# Fitting an antibody to DNA polymerase III subunit epsilon

An arginine on a short helix, flanked by a tyrosine and a second arginine, marks this site on the epsilon subunit of Deinococcus DNA polymerase III. The binder was an antibody Fv. All structures and outcomes here are computed predictions, untested by experiment.

Target: MIEIPKTFEEQAAQRMTLYADALHTHGVLPGAPLAFVGVLTTGLPGEIIELALITPGAEHVWRAQPLGPIEGGAYRRHGLTALDLASEPPFTQVYPQVLEALQSAGPVTLIAWAGRFITAAVAASLPLGTPPLTPLDLQAIVDEQDRTLNPYARYLPSLPGMGYTVKTPQIDPASALSHARALQAVTAALLERRPTRTVPPRW

Starting antibody: VH: QVQLQQWGAGLLKPSETLSLTCAVYGVSIDALFWYWIRQPPGKGLEWIGEITRFRSTNYNPSLKSRVTISVDTSKNQFSLKLSSVTAADTAVYYCARADLYLTLGGEELSVIWGQGTMVTVSS VL: DIQMTQSPSSLSASVGDRVTITCRASQSVDSELNWYQQKPGKAPKLLIYAASSLASGVPSRFSGSGSGTDFTLTISSLQPEDFATYYCQQSDSPPLTFGQGTKLEIK

Structure prediction before any mutation:
């Protein structure tokens, strides 16, 4: 006999359990020291023009002047032009600072929503042979679990879409830090198994 | 519920400067993009230019040196100046505001238009 | 400048019909393509953005498809309120450019 949860709340609880268990399988446990990364780029992926890193004690934001053009689709999402970034250092100067901030945080697990995208964007922003950034990809983890529930799923999950499962902050698309903070909040809510609220309490 | 209201002189003589203002109600002015678009009578739409949250501008090359778009955050307003007008500048002028929201369903683009201002340049 | 060419220029159809309007860009605009509806005496209204994403409050009978240079707006079952002029608009590169418009008339 096959039985499918009927209510929104039952489905959200099922998804939360699947995602939290999957995080545990990937070694992300309650209390683990975590870091979170978000980026803005010139394209898909293009070069990194803004990177935010949240470690246990600090939030960091860097901007970088790109070598190549900013694609129209990227521009329409964040509003940044080459002129806005003209006084920023190249990413080759930024990346060592990112690595130092990670190293100074001690042994942390680095999490990104779309980890493969960030790895590709870092690689595209740096000379060949530079050590890669390899965050744990939460989007991929969520997508894998979603396909166990709905084999017809055709779209990748989005970070804002986690709001159907856990409370998710509003995200400013033009701020890498806003993306990283939302990622942090979603991860914390999953690890603490805190259910979503679909409507805020009235006051 | 965001609303745009626009105003300015609707009748100009050749060589004058067109000046239009667009006021934003129901939200702060800090949109991602502000646009000006025009439509000559019976014709299609023409993009005049844009200004971003970061105050970078892009102008239609056909209007290039005659256009200035600016924002006054203290008044929640943005404006268009088009200098040295001719009869070819006769059109309905629209302001528009674009915001990108990251909602539960993913990305959502909102583009809100003003009501339009008819500007006639007579000889 | 990227030129946007719509086809057809005008179209007559009956309520309930499936309607298709096409838009071709002179060079690739990736998926940076919007569709607007404009009724006489009114400002344009956004229908579709990013080639295929439905704007908030727009009926599900409207859909968009395509990428690169060739794009399509489809109305699956035409309603009387769909009488309007439709414009495509690329947002990939300034200057942002509109198609010449497609006037949709209800038979």
């Amino acid at each position: 006999m096959i039985e499918i949860p009927k209510t929104f709340e039952e489905q959200a609880a099922q998804r939360m359990t699947l995602y939290a268990d999957a995080l545990h399988t990937h070694g992300v446990l309650p209390g683990a020291p975590l870091a979170f990364v978000g980026v803005l780029t010139t394209g898909l992926p293009g070069e990194i023009i803004e990177l935010a890193l949240i470690t246990p004690g600090a939030e960091h934001v860097w901007r970088a002047q790109p070598l190549g053009p900013i694609e129209g689709g990227a521009y329409r999402r964040h509003g940044l032009t080459a002129l806005d970034l003209a006084s920023e250092p190249p990413f080759t100067q930024v990346y060592p600072q990112v690595l130092e901030a990670l190293q100074s945080a001690g042994p942390v697990t680095l999490i990104a929503w779309a980890g493969r995208f960030i790895t590709a964007a870092v690689a595209a922003s740096l000379p060949l042979g530079t050590p890669p950034l390899t965050p744990l990809d939460l989007q991929a983890i969520v997508d894998e679990q979603d396909r166990t529930l709905n084999p017809y799923a055709r779209y990748l999950p989005s970070l804002p879409g986690m709001g159907y499962t856990v409370k998710t902050p509003q995200i400013d698309p033009a701020s890498a830090l806003s993306h990283a903070r939302a990622l942090q909040a979603v991860t914390a809510a999953l690890l603490e198994r805190r259910p979503t609220r679909t409507v805020p309490p009235r006051w | 519920q965001v609303q745009l209201q626009q105003w300015g002189a609707g009748l100009l003589k050749p060589s004058e400067t067109l000046s239009l203002t667009c006021a934003v109600y129901g939200v702060s002015i800090d949109a991602l993009f502000w646009y000006w678009i025009r439509q000559p009578p019976g014709k299609g739409l023409e993009w005049i230019g844009e200004i971003t949250r970061f105050r970078s501008t892009n102008y239609n090359p056909s209007l290039k040196s005659r256009v200035t778009i600016s924002v006054d955050t203290s008044k929640n307003q943005f404006s268009l100046k088009l200098s040295s007008v001719t009869a070819a500048d006769t059109a309905v002028y629209y302001c528009a505001r674009a915001d990108l929201y990251l909602t539960l369903g993913g990305e959502e683009l909102s583009v809100i238009w003003g009501q339009g201002t008819m500007v006639t340049v007579s000889s | 400048d990227i030129q946007m060419t719509q086809s057809p220029s005008s179209l007559s159809a009956s309520v309930g019909d499936r309607v298709t309007i096409t838009c071709r860009a002179s060079q690739s605009v990736d998926s940076e393509l919007n569709w607007y509806q404009q009724k006489p005496g009114k400002a344009p209204k956004l229908l579709i953005y990013a080639a295929s994403s439905l704007a908030s409050g727009v009926p599900s009978r409207f859909s968009g498809s395509g990428s690169g240079t060739d794009f399509t707006l489809t109305i699956s079952s035409l309603q009387p309120e769909d009488f309007a002029t439709y414009y495509c608009q690329q947002s990939d590169s300034p200057p942002l450019t509109f198609g010449q418009g497609t006037k949709l008339e209800i038979k």

H: and L: mark the antibody's heavy and light chains, and target residues have no prefix. Numbering is sequential along each chain.

## Mutant 1

For the H:p.Glu50Ala/H:p.Leu102Ile variant, binding probably deteriorated sharply from the starting design, and no reliable pose emerged. H:Glu50 had formed a salt bridge with Arg76 and a hydrogen bond with Tyr75, while H:Leu102 had rested on Pro160, Ile171 and Pro173. Alanine can make neither polar link, which seems the likelier cause.

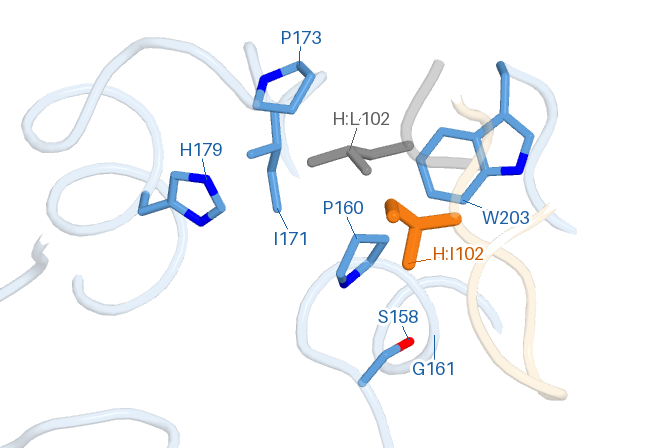
H:p.Leu102Ile near Pro160, Ile171 and Pro173, with the old side chain gray, the new one orange and target residues blue. In every panel, a dashed line is a polar contact in that particular model; the description keeps to bonds found in a majority of the models.

## Mutant 2

Our model estimated that H:p.Leu32Gln/H:p.Ser56Trp greatly diminished binding, and it could not place the antibody with confidence. H:Leu32 had lain against His78, and H:Ser56 had hydrogen-bonded to Thr81 and Asp84. Tryptophan may have been too bulky for that polar spot, or glutamine a poor substitute for leucine's packing.

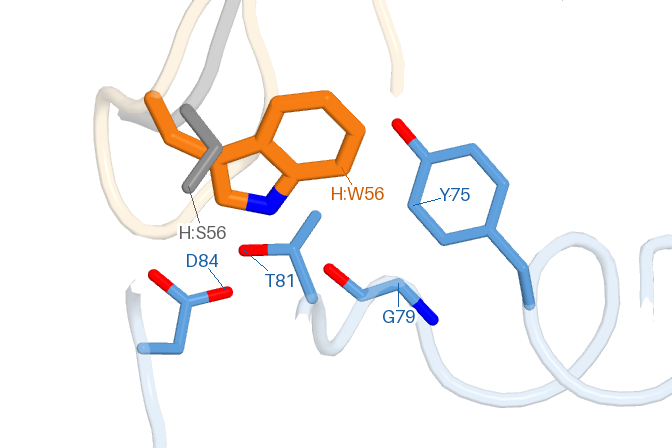
H:p.Ser56Trp overlaid on the earlier pose, near Thr81 and Asp84.

## Mutant 3

H:p.Phe33Arg/L:p.Glu32Trp left the antibody a much weaker predicted binder, without a dependable pose. H:Phe33 had packed against Tyr75 and Arg76, and L:Glu32 had touched Gly73 and paired with Arg77. Adding a positive charge and removing a negative one beside two arginines plausibly worked against binding.

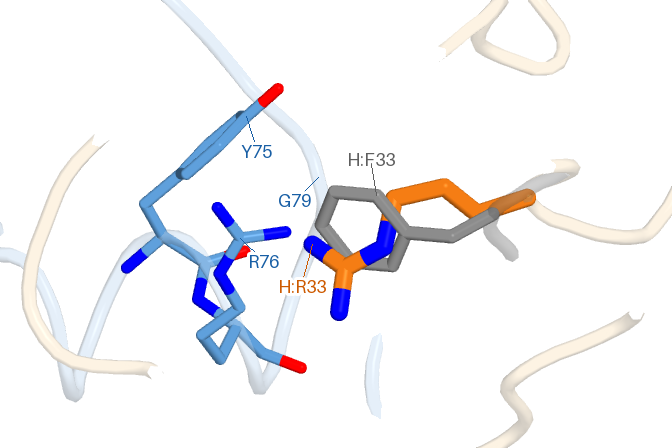
H:p.Phe33Arg overlaid on the earlier pose, near Tyr75 and Arg76.

## Mutant 4

Predicted affinity after H:p.Thr52Leu/H:p.Leu100Glu was greatly reduced, and the pose was uncertain. H:Thr52 had sat against Tyr75, where leucine may need more room. H:Leu100 had covered Arg77 and Pro173. Glutamate might seem a natural partner for arginine, but it offers proline little nonpolar surface.

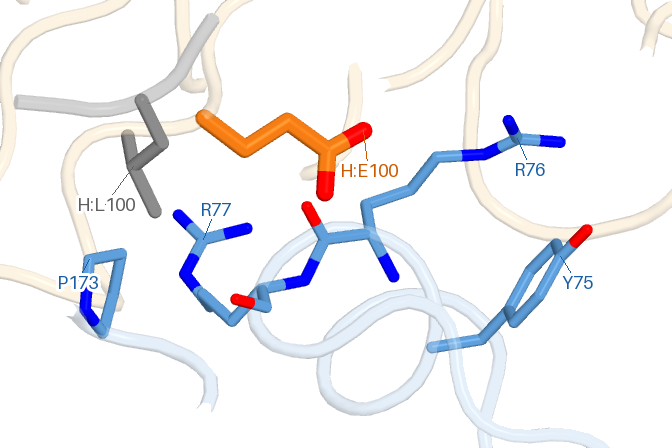
H:p.Leu100Glu overlaid on the earlier pose, near Arg77 and Pro173.

## Mutant 5

Against the best design so far, H:p.Thr52His/L:p.Ser91Tyr likely lost heavily on binding, with no convincing pose. H:Thr52 had contacted Tyr75, while L:Ser91 had touched Arg76 and made a backbone hydrogen bond with it. Both small side chains became rings, so crowding is a reasonable guess.

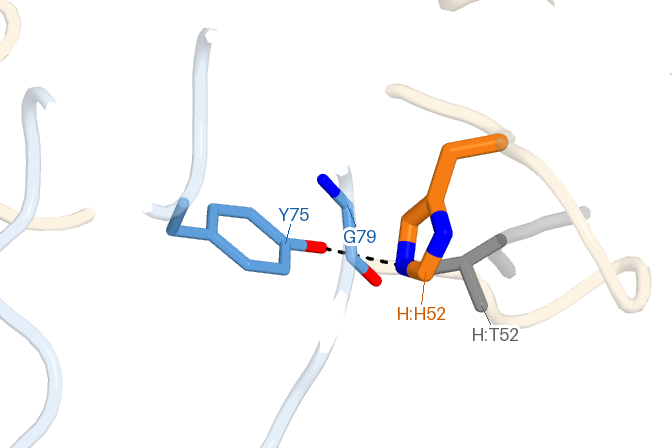
H:p.Thr52His near Tyr75 and Gly79.

## Mutant 6

H:p.Leu100Pro/H:p.Thr103Lys yielded an antibody predicted to grip less firmly than the best design so far. Proline only grazed Arg76, Arg77 and Pro173, where leucine had packed on the latter two. H:Lys103, like the threonine before it, merely brushed Pro160. H:Leu102 gained a backbone hydrogen bond to Ile171, but contacts with Tyr75, Thr81 and Pro160 were lost elsewhere. Thinner packing may explain the decline.

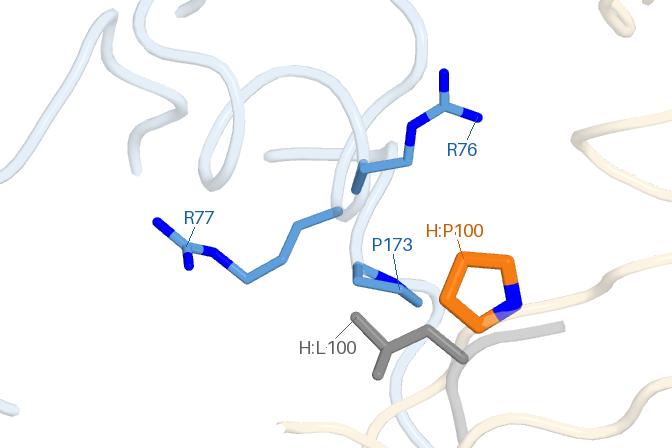
H:p.Leu100Pro near Arg76, Arg77 and Pro173.

## Mutant 7

For the H:p.Tyr35Leu/H:p.Ala98Gln/H:p.Leu104Phe variant, binding probably improved, and all three mutations were carried forward. Arg76 lost its hydrogen bonds to H:Tyr35 and the L:Ser91 backbone but gained one from H:Gln98, where alanine had made no steady contact. Glutamine's amide oxygen is a good acceptor for arginine.

H:Leu104 had contacted Gly163 and Tyr164, whereas the broader phenylalanine packed against Tyr164, Pro200 and Pro201. Either the new bond or the new packing could have helped.

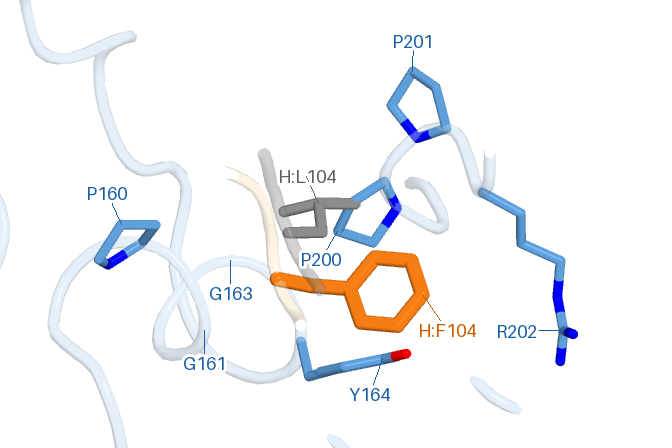
H:p.Leu104Phe near Gly163, Tyr164, Pro200 and Pro201.

## Mutant 8

Our model estimated that L:p.Asp30Asn/L:p.Pro94Leu boosted binding over mutant 7, making this the best design so far. Neither original residue had a steady target contact at this stage. L:Asn30 still had none, and L:Leu94 only brushed Tyr75 and Arg76, so contacts explain little. L:Asp30 had been near Glu71 in the starting design, and removing its charge may have eased repulsion.

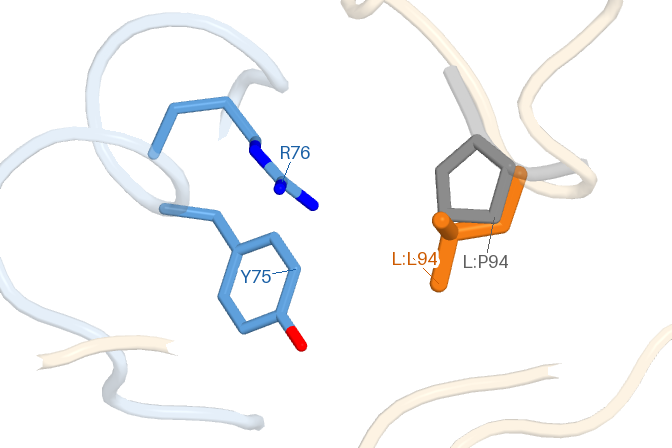
L:p.Pro94Leu near Tyr75 and Arg76.

## Mutant 9

H:p.Gly105Leu/H:p.Gly106Glu left the antibody a stronger predicted binder than mutant 8, and both mutations were kept. H:Gly105 had scarcely reached Tyr164, but leucine packed against Trp113, Met162 and Thr168, a largely hydrophobic patch. Position H:106 made no steady contact before or after.

The surrounding CDR-H3 loop also found new partners. H:Tyr101 met Gln170, H:Thr103 hydrogen-bonded to Thr168, and H:Leu102 left Pro160 and formed a backbone hydrogen bond with Ile171. H:Phe104 gave up Gly163 and Tyr164 and now lay against Trp113, Ile171, Ala182 and Leu183. The gain may reflect this whole rearrangement, perhaps aided by replacing two flexible glycines.

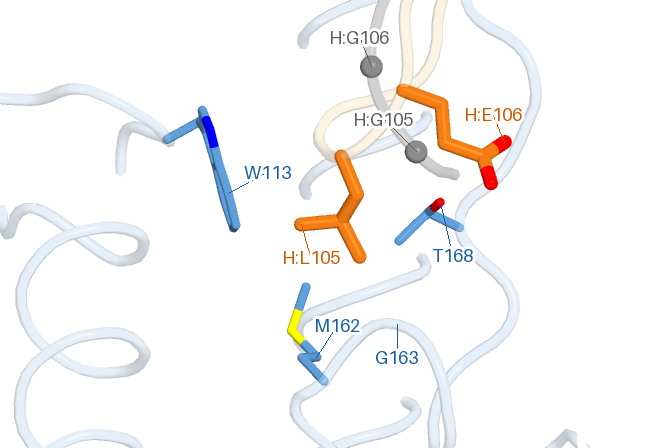
H:p.Gly105Leu/H:p.Gly106Glu near Trp113, Met162 and Thr168, with the old binder overlaid on the new pose.

## Mutant 10

Predicted affinity after H:p.Thr52Asn/H:p.Leu102Glu/L:p.Asp92Lys was far below that of mutant 9. Yet H:Glu102 kept leucine's contacts with Ile171 and Pro173, adding a salt bridge to Arg77 and a hydrogen bond to His179. H:Asn52 traded packing on Tyr75 for a hydrogen bond to the Gly79 backbone. L:Lys92 bonded backbone to backbone with Gly72, which aspartate had only skimmed, while H:Leu32 lost His78.

These contacts do not readily explain so large a drop. Burying glutamate may have cost more than its bonds repaid, or the lost packing may have mattered.

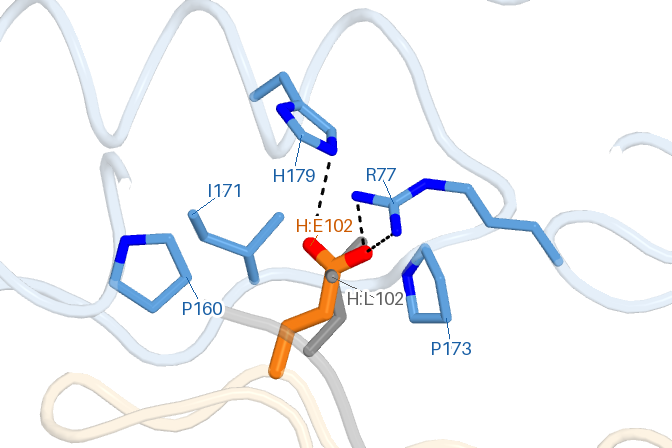
H:p.Leu102Glu near Arg77, Ile171, Pro173 and His179.

## Mutant 11

Against the best design so far, H:p.Leu32Asn/L:p.Leu96Ile likely lost by a wide margin on binding, and no trustworthy pose was found. H:Leu32 had packed against His78, whereas L:Leu96 had only lightly touched Arg76. As in mutant 2, suspicion falls on swapping H:Leu32 for a polar amide, though that change was never made alone.

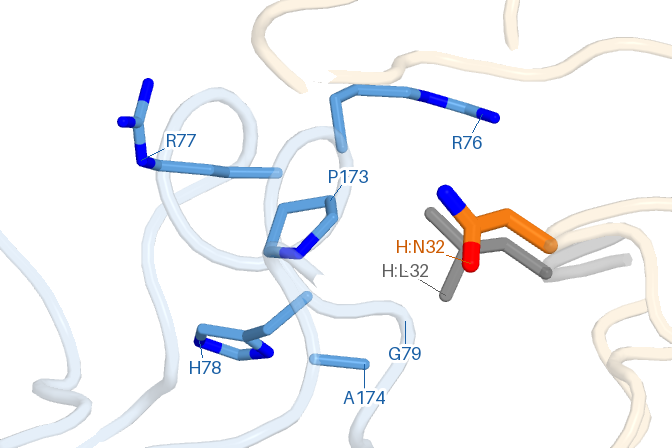
H:p.Leu32Asn near Arg77, His78 and Gly79.

## Mutant 12

H:p.Glu50Tyr/H:p.Thr52Pro/H:p.Gln98Glu yielded an antibody predicted to grip far less firmly than mutant 9, with its placement unresolved. The original residues had supplied a salt bridge and a hydrogen bond to Arg76, plus packing and a hydrogen bond to Tyr75. An acid at H:98 apparently could not offset losing the one at H:50, although proline may also have distorted CDR-H2.

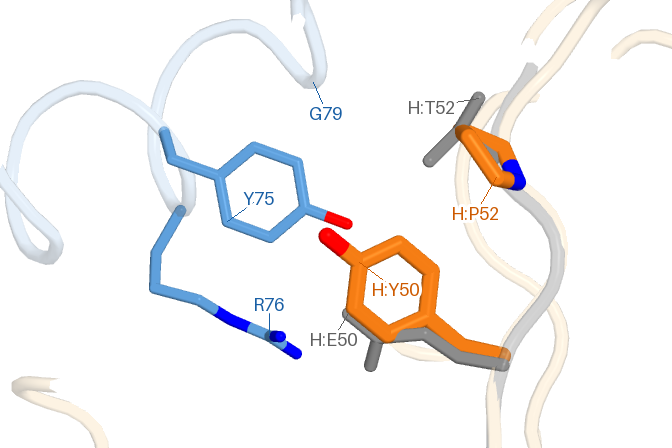
H:p.Glu50Tyr/H:p.Thr52Pro overlaid on the earlier pose, near Tyr75, Arg76 and Gly79.

## Mutant 13

For the H:p.Ser56Asn/L:p.Pro94Leu-derived position swap to tryptophan, L:p.Leu94Trp, binding probably stayed about the same, and mutant 9 was retained. Asparagine preserved serine's hydrogen bond to Asp84, and tryptophan packed against Tyr75, which leucine had barely reached. However, the hydrogen bonds from H:Asn58 to Tyr75 and from H:Gln98 to Arg76 disappeared, so gains and losses may have cancelled.

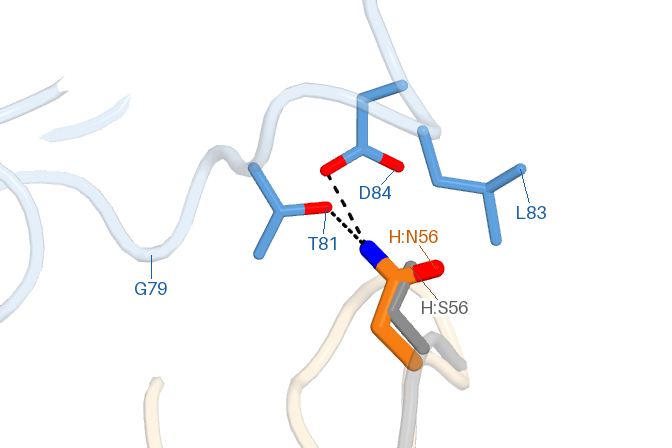
H:p.Ser56Asn near Thr81 and Asp84.

## Mutant 14

Our model estimated that H:p.Phe33Tyr/H:p.Ser56Thr/H:p.Leu100Asp severely diminished binding, leaving no credible pose. H:Phe33 had fitted against Tyr75, Arg76 and Gly79, H:Ser56 had bonded to Asp84, and H:Leu100 had covered Arg77 and Pro173. Aspartate was the most drastic change and echoed mutant 4, but tyrosine's extra hydroxyl or threonine's methyl could also have crowded the site.

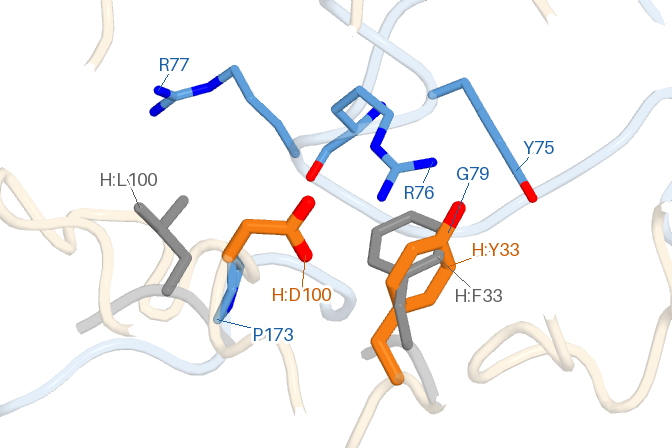
H:p.Phe33Tyr/H:p.Leu100Asp overlaid on the earlier pose, near Tyr75, Arg76, Arg77 and Pro173.

## What this target wants

The best design overall was mutant 9, which carried the mutations of mutants 7, 8 and 9. It was predicted to bind far better than the start, with a confidently modelled interface.

Final antibody: VH: QVQLQQWGAGLLKPSETLSLTCAVYGVSIDALFWLWIRQPPGKGLEWIGEITRFRSTNYNPSLKSRVTISVDTSKNQFSLKLSSVTAADTAVYYCARQDLYLTFLEEELSVIWGQGTMVTVSS VL: DIQMTQSPSSLSASVGDRVTITCRASQSVNSELNWYQQKPGKAPKLLIYAASSLASGVPSRFSGSGSGTDFTLTISSLQPEDFATYYCQQSDSLPLTFGQGTKLEIK

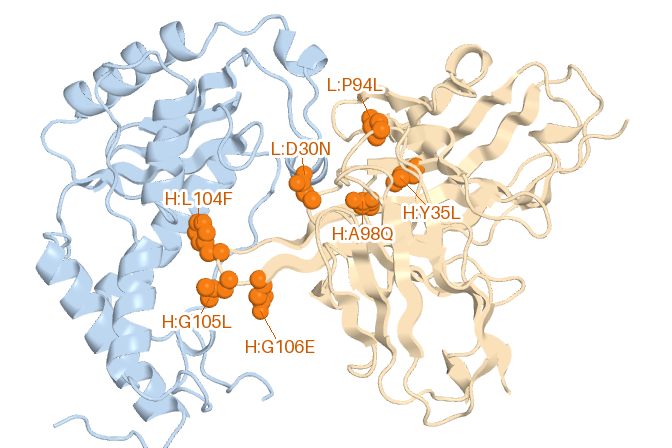
The final complex, with the target pale blue, the binder pale orange and side chains that differ from the start as orange spheres.

The predictions favor both polar partners and close packing around Tyr75, Arg76 and Arg77. The polar partners were acids at H:50 and H:107 and amides at H:58 and H:98. Packing came from phenylalanine at H:33, compact threonine at H:52, small serine at L:91, and leucines at H:32 and H:100 against His78 and Pro173.

They also favor a hydrophobic CDR-H3, with H:Leu102 on Ile171 and Pro173, and H:Phe104 and H:Leu105 around Trp113. Nearby, H:Arg53 paired with Asp172, and a small hydrogen-bond donor at H:56, serine or asparagine, suited Asp84.

Because mutations always came in groups, the cautions are inferences. The predictions argue against removing H:Glu50, replacing H:Thr52 or H:Phe33, crowding the helix, and putting polar or acidic side chains in place of the leucines at H:32, H:100 and H:102, even with an arginine within reach.